# Fitting antibody side chains to a helix of thioredoxin 1

How does an antibody grip a short helix where small nonpolar side chains sit among acidic and polar ones? It has to fit closely over the former while offering partners to the latter, which give up water when covered. This site on thioredoxin 1 from Pirellulaceae poses that problem to an antibody Fv. All structures and binding outcomes here are computed, not measured.

Target sequence: MSSPQLTHETYADFVASNPFAVVHCWAVWNGYDHQMRSALADQMPHFPQIAFAEFDVDPPDHHDICRELNVHGPPFLALYRDGVLVTSRVGLMDRADLRAFLDGLLNPAA

Starting Fv: VH: EVQLVQSGAEVKKPGASVKVSCKASGYTFTYSSIHWVRQAPGQGLEWIGGINLLDGNIVYRRKFQGRVTMTADTSTSTVYMELSSLRSEDTAVYYCARYPTLSGFDVWGQGTLVTVSS VL: DVQVTQSPSSLSASVGDRVTITCRSSQSIYVVLNKRSLSWYLHKPGKAPQLLIYEVSKRASGVPDRFSGSGSGTDFTLTISSLQPEDFATYYCMQRHKRSWTFGQGTKVEIK

Numbering is sequential along each chain. The site centers on the target's T10–S17 helix, with E68 and the D82–G83 loop nearby. Each candidate is made from the running best and compared with it.

## Heavy-chain D55F

Here heavy-chain D55F raises predicted binding and becomes the running best. The CDR-H2 aspartate lies against target F14, whereas phenylalanine also reaches target P4 and S17. An aromatic ring is probably a better neighbor for F14 than a carboxylate is. Elsewhere, heavy-chain N52 gains a hydrogen bond to target D13, and heavy-chain Y31 loses its packing against target T7 and T10.

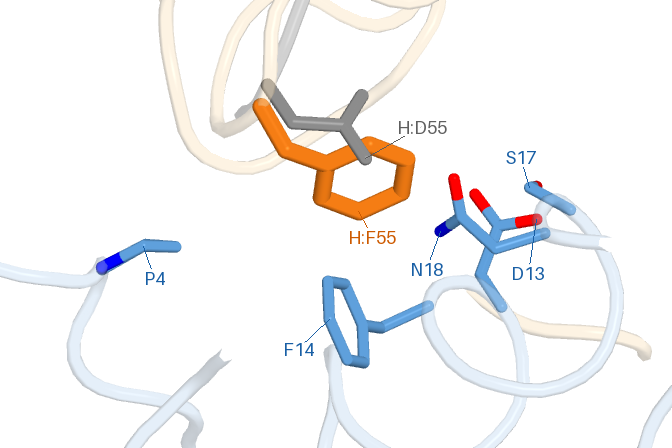
Heavy-chain D55F, with the old side chain gray, the new one orange, and target P4, D13, F14, S17 and N18 blue. Dashes in these pictures mark polar contacts in a single prediction; only those that persist from model to model count as bonds in the text.

## Light-chain K98R

The light-chain K98R candidate is predicted to bind less tightly than the running best, so lysine stays. In CDR-L3, either side chain rests against target D82 and forms a salt bridge with it, and heavy-chain Y31 even regains contact with target T7. These contacts do not explain the decline.

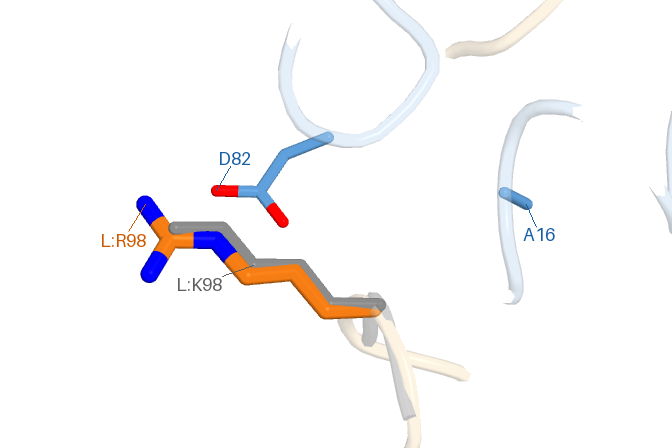
Light-chain K98R beside target A16 and D82.

## Heavy-chain L54P + Y99E

Should heavy-chain L54P + Y99E be adopted, the target is expected to be held more weakly, so neither is kept. The CDR-H2 leucine covers target P4 and T10, while proline only grazes target D13. In CDR-H3, the tyrosine brushes D13, and glutamate finds no lasting partner.

Light-chain R96 also loses its salt bridge to target D13 and its contacts with A16 and S17, despite gains by heavy-chain N57 and light-chain V32. Lost nonpolar packing or repulsion between acids could be responsible, but the pair does not separate them.

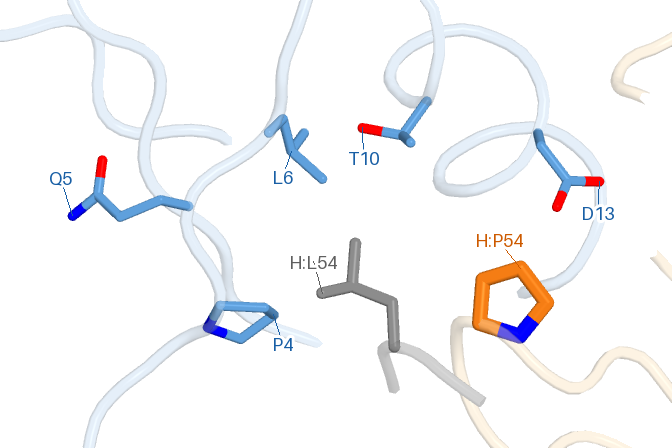
Heavy-chain L54P with target P4, Q5, L6, T10 and D13.

## Light-chain Y30L

Light-chain Y30L is one to drop: its predicted binding is far worse. The CDR-L1 tyrosine links helix and loop, lying against target A16 and hydrogen-bonding to the backbone of target D82. Leucine has no hydroxyl for that bond, which may explain the loss, although the modelled complex is too uncertain to show its contacts.

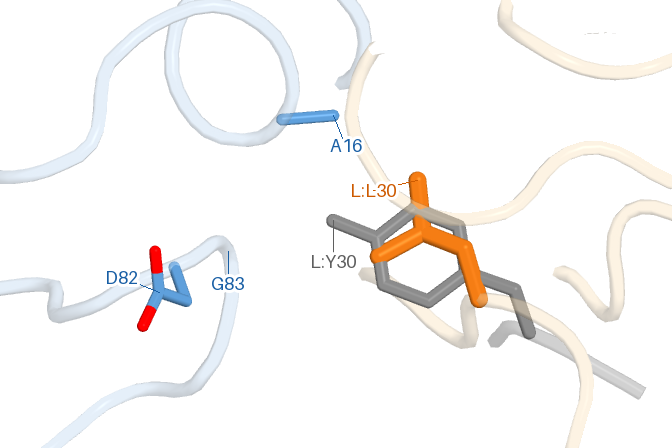
Light-chain Y30L with target A16, D82 and G83.

## Heavy-chain S33A + light-chain K98R

Heavy-chain S33A + light-chain K98R is expected to lower affinity and is set aside. In the running best, the CDR-H1 serine only skims target D13, as does its alanine replacement. Arginine preserves the salt bridge to target D82, while heavy-chain Y31 and L54 pick up target T7 and L6, respectively. The contacts offer no clear cause. Because light-chain K98R also fares worse alone, the alanine cannot be assigned the blame.

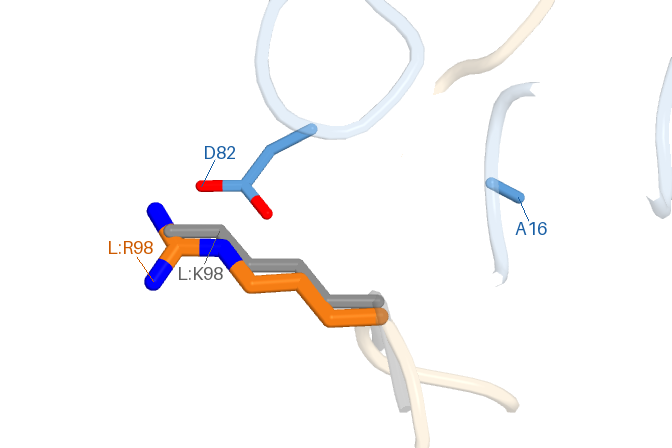
Light-chain K98R, from this pair, near target A16 and D82.

## Heavy-chain S33H

Here heavy-chain S33H keeps predicted binding about steady, and serine remains. Histidine turns a marginal contact with target D13 into packing and a hydrogen bond. The cost of stripping water from the larger polar group may offset that gain, so an added bond need not mean a better design.

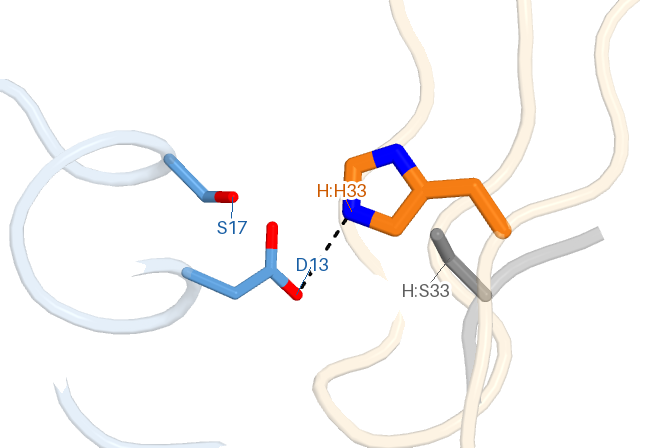
Heavy-chain S33H beside target D13 and S17.

## Heavy-chain Y31N

The heavy-chain Y31N candidate is modelled to bind more tightly than the running best and takes its place. By now the CDR-H1 tyrosine makes only glancing contact with target T7 and T10. Asparagine instead hydrogen-bonds to target E9, just ahead of the helix. A compact hydrogen-bond donor seems to suit this polar edge better than a loosely seated ring.

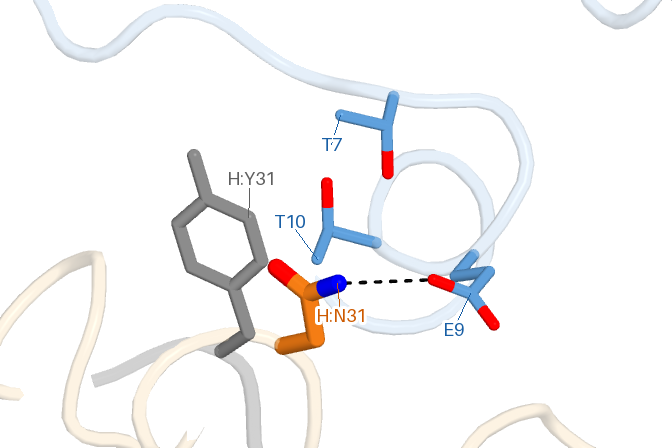
Heavy-chain Y31N with target T7, E9 and T10.

## Light-chain R96T + R99Y

With light-chain R96T + R99Y, the predicted hold on the target is far weaker, so both CDR-L3 arginines stay. Light-chain R96 forms a salt bridge with target D13, touches A16 and hydrogen-bonds to S17. Light-chain R99 lies along target S17 and P19 and pairs with D82.

The candidate cannot be placed reliably on the target. Removing positive charges from an acidic surface is a likely cause, though neither mutation's share is known.

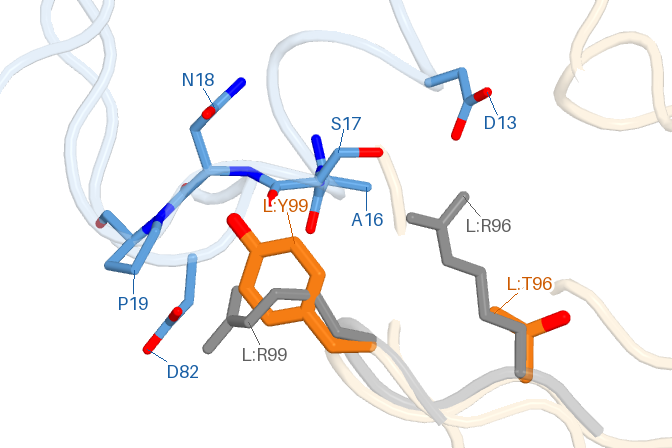
Light-chain R96T + R99Y laid onto the earlier design's pose, with target D13, A16, S17, N18, P19 and D82.

## Light-chain V32N

Light-chain V32N is discarded, with much poorer computed binding. The CDR-L1 valine sits against target A12, whose methyl side chain offers nothing to a polar amide. That mismatch plausibly disfavors asparagine, but no trustworthy binding geometry emerges to confirm it.

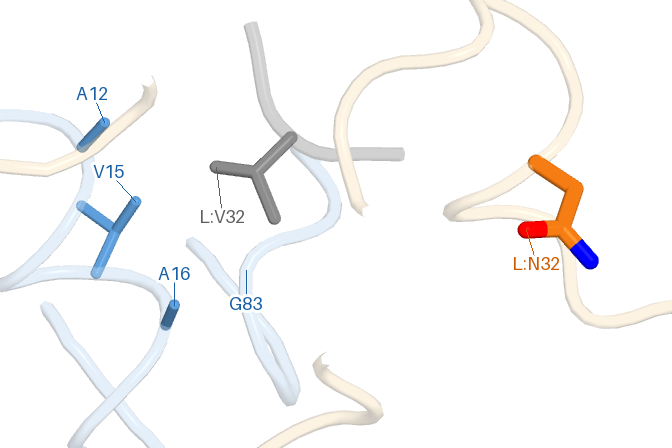
Light-chain V32N superimposed on the earlier design's pose, with target A12, V15, A16 and G83.

## Heavy-chain L102V + light-chain K98S

Heavy-chain L102V + light-chain K98S is expected to lower affinity sharply and is not carried forward. In CDR-H3, valine still meets target A12 as leucine does. Serine gives up the lysine's packing and salt bridge at target D82 for a hydrogen bond to the backbone of target A16. The missing charge pair is the more visible suspect, but the shorter valine may also contribute.

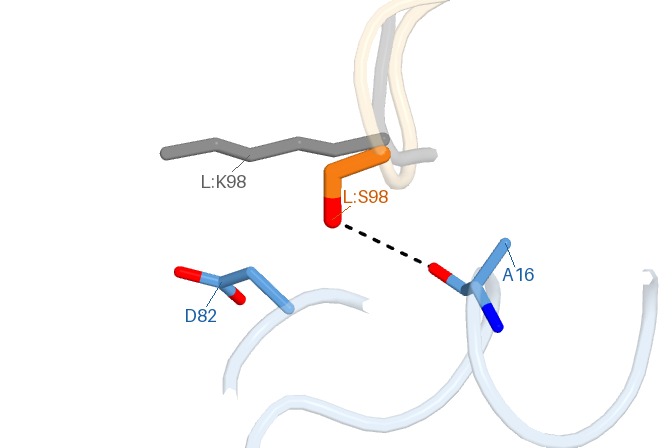
Light-chain K98S near target A16 and D82.

## Heavy-chain N57R

Here heavy-chain N57R leaves predicted binding essentially level, so asparagine is retained. This CDR-H2 residue hydrogen-bonds to target N18 and the backbone of S17. Arginine keeps only the N18 bond, while heavy-chain F55 gains packing against target S17. These changes may roughly cancel.

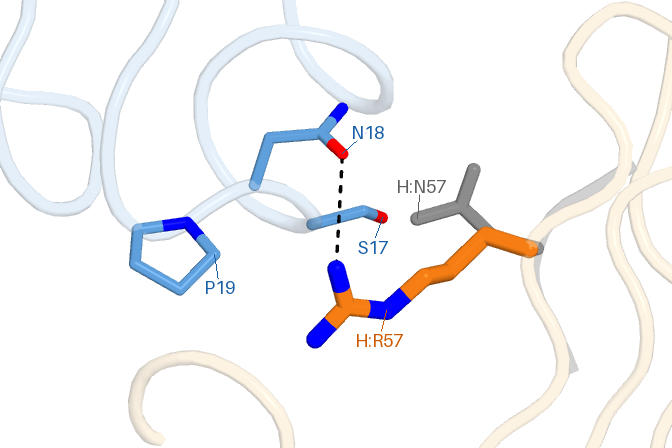
Heavy-chain N57R with target S17, N18 and P19.

## Heavy-chain L102F + light-chain V32M

The heavy-chain L102F + light-chain V32M candidate is predicted to bind far less tightly than the running best and is rejected. The original leucine and valine converge on target A12 from different chains. Both replacements are nonpolar but larger, so crowding is a reasonable guess. With no dependable model of the complex, and neither mutation tried alone, the cause remains open.

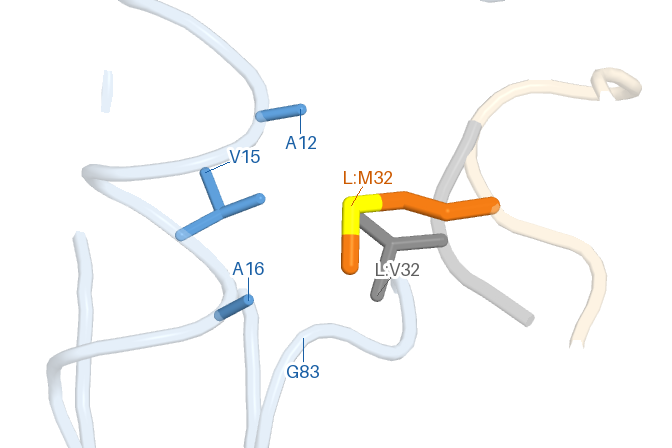
Light-chain V32M with target A12, V15, A16 and G83.

## Light-chain Y30G

Should light-chain Y30G be adopted, the modelled grip would be far weaker, so tyrosine stays. Glycine removes the ring that covers target A16 and the hydroxyl available to the D82 backbone, and the resulting complex is poorly defined. Together with the leucine result, this suggests that the position needs tyrosine's particular shape, its hydrogen bond, or both.

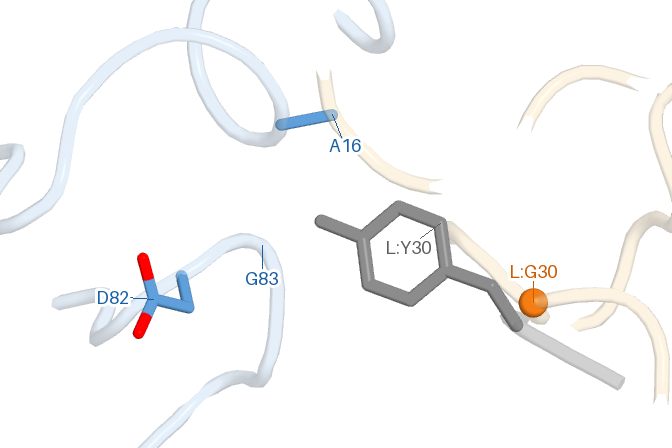
Light-chain Y30G beside target A16, D82 and G83.

## Heavy-chain F55N

Heavy-chain F55N is dropped, as its predicted binding is worse. Asparagine still contacts target F14, as phenylalanine does, but heavy-chain N57 loses its hydrogen bond to the backbone of target S17. Both aspartate and neutral asparagine rank below phenylalanine here, suggesting that the ring's nonpolar surface matters beyond the mere removal of a charge.

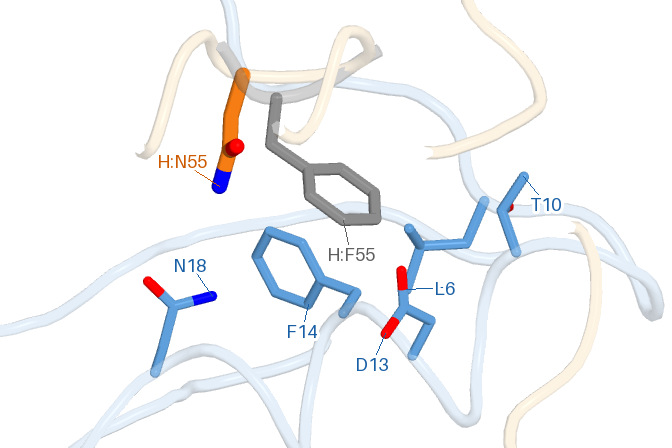
Heavy-chain F55N with target L6, T10, D13, F14 and N18.

## Heavy-chain Y99Q + P100V

Heavy-chain Y99Q + P100V is expected to raise affinity and becomes the running best. Glutamine hydrogen-bonds to target D13, which the tyrosine only brushes. Valine makes no persistent contact, where proline grazes target E9. Light-chain K35 also settles against target A12, while heavy-chain T101 loses its packing on E9.

An amide can donate a hydrogen bond to aspartate, unlike the charged glutamate tried earlier, and replacing proline may let CDR-H3 adjust. Either could help, so the credit belongs to the pair.

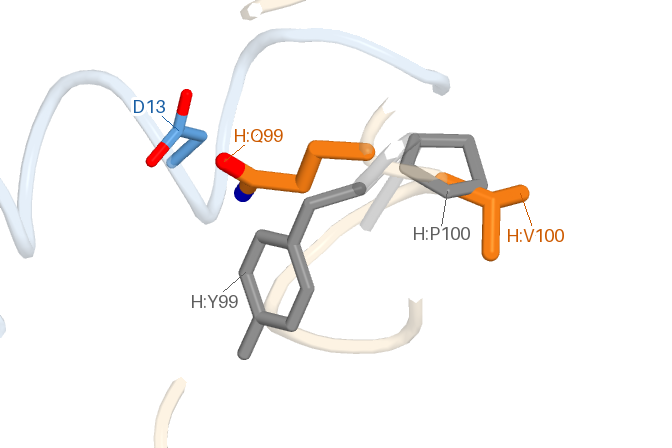
Heavy-chain Y99Q + P100V beside target D13.

## Heavy-chain T101G

Here heavy-chain T101G makes little difference to predicted binding, and threonine is kept. Both residues only skim target E9 and D13, so this CDR-H3 side chain probably contributes little. A new contact between heavy-chain F55 and target L6 brings no evident net benefit.

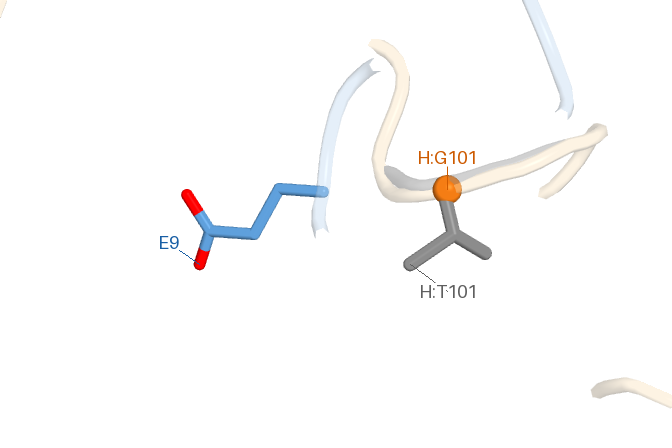
Heavy-chain T101G near target E9.

## Heavy-chain Y31N + D55F + Y99Q + P100V

The best design overall carries heavy-chain Y31N + D55F + Y99Q + P100V with an unchanged light chain. It is predicted to bind far better than the start, and its interface is modelled with confidence.

Final Fv: VH: EVQLVQSGAEVKKPGASVKVSCKASGYTFTNSSIHWVRQAPGQGLEWIGGINLLFGNIVYRRKFQGRVTMTADTSTSTVYMELSSLRSEDTAVYYCARQVTLSGFDVWGQGTLVTVSS VL: DVQVTQSPSSLSASVGDRVTITCRSSQSIYVVLNKRSLSWYLHKPGKAPQLLIYEVSKRASGVPDRFSGSGSGTDFTLTISSLQPEDFATYYCMQRHKRSWTFGQGTKVEIK

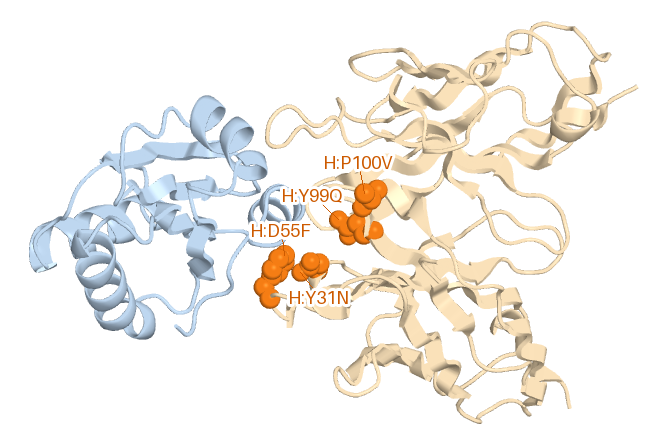
The whole final complex, with the target pale blue, the antibody pale orange, and side chains that differ from the start as orange spheres.

## What this target wants

The predictions favor partners for the target's acids. Target D13 takes a salt bridge from light-chain R96 and hydrogen bonds from heavy-chain S33, N52 and Q99. Target D82 pairs with light-chain K98, where lysine outranks arginine, and light-chain R99, while its backbone bonds to light-chain Y30. At the edge near target E9, heavy-chain position 31 prefers asparagine to tyrosine.

They also favor fitted nonpolar surfaces: an aromatic ring at heavy-chain position 55 against target F14, and aliphatic heavy-chain L102 and light-chain V32 around target A12. Heavy-chain positions 33, 57 and 101 tolerate some change without benefit.

The predictions argue against replacing light-chain Y30 or placing small polar residues at light-chain position 32 or heavy-chain position 55. Less directly, the paired mutations warn against stripping positive charge from CDR-L3, adding bulk around target A12, or combining proline at heavy-chain position 54 with an acid near target D13.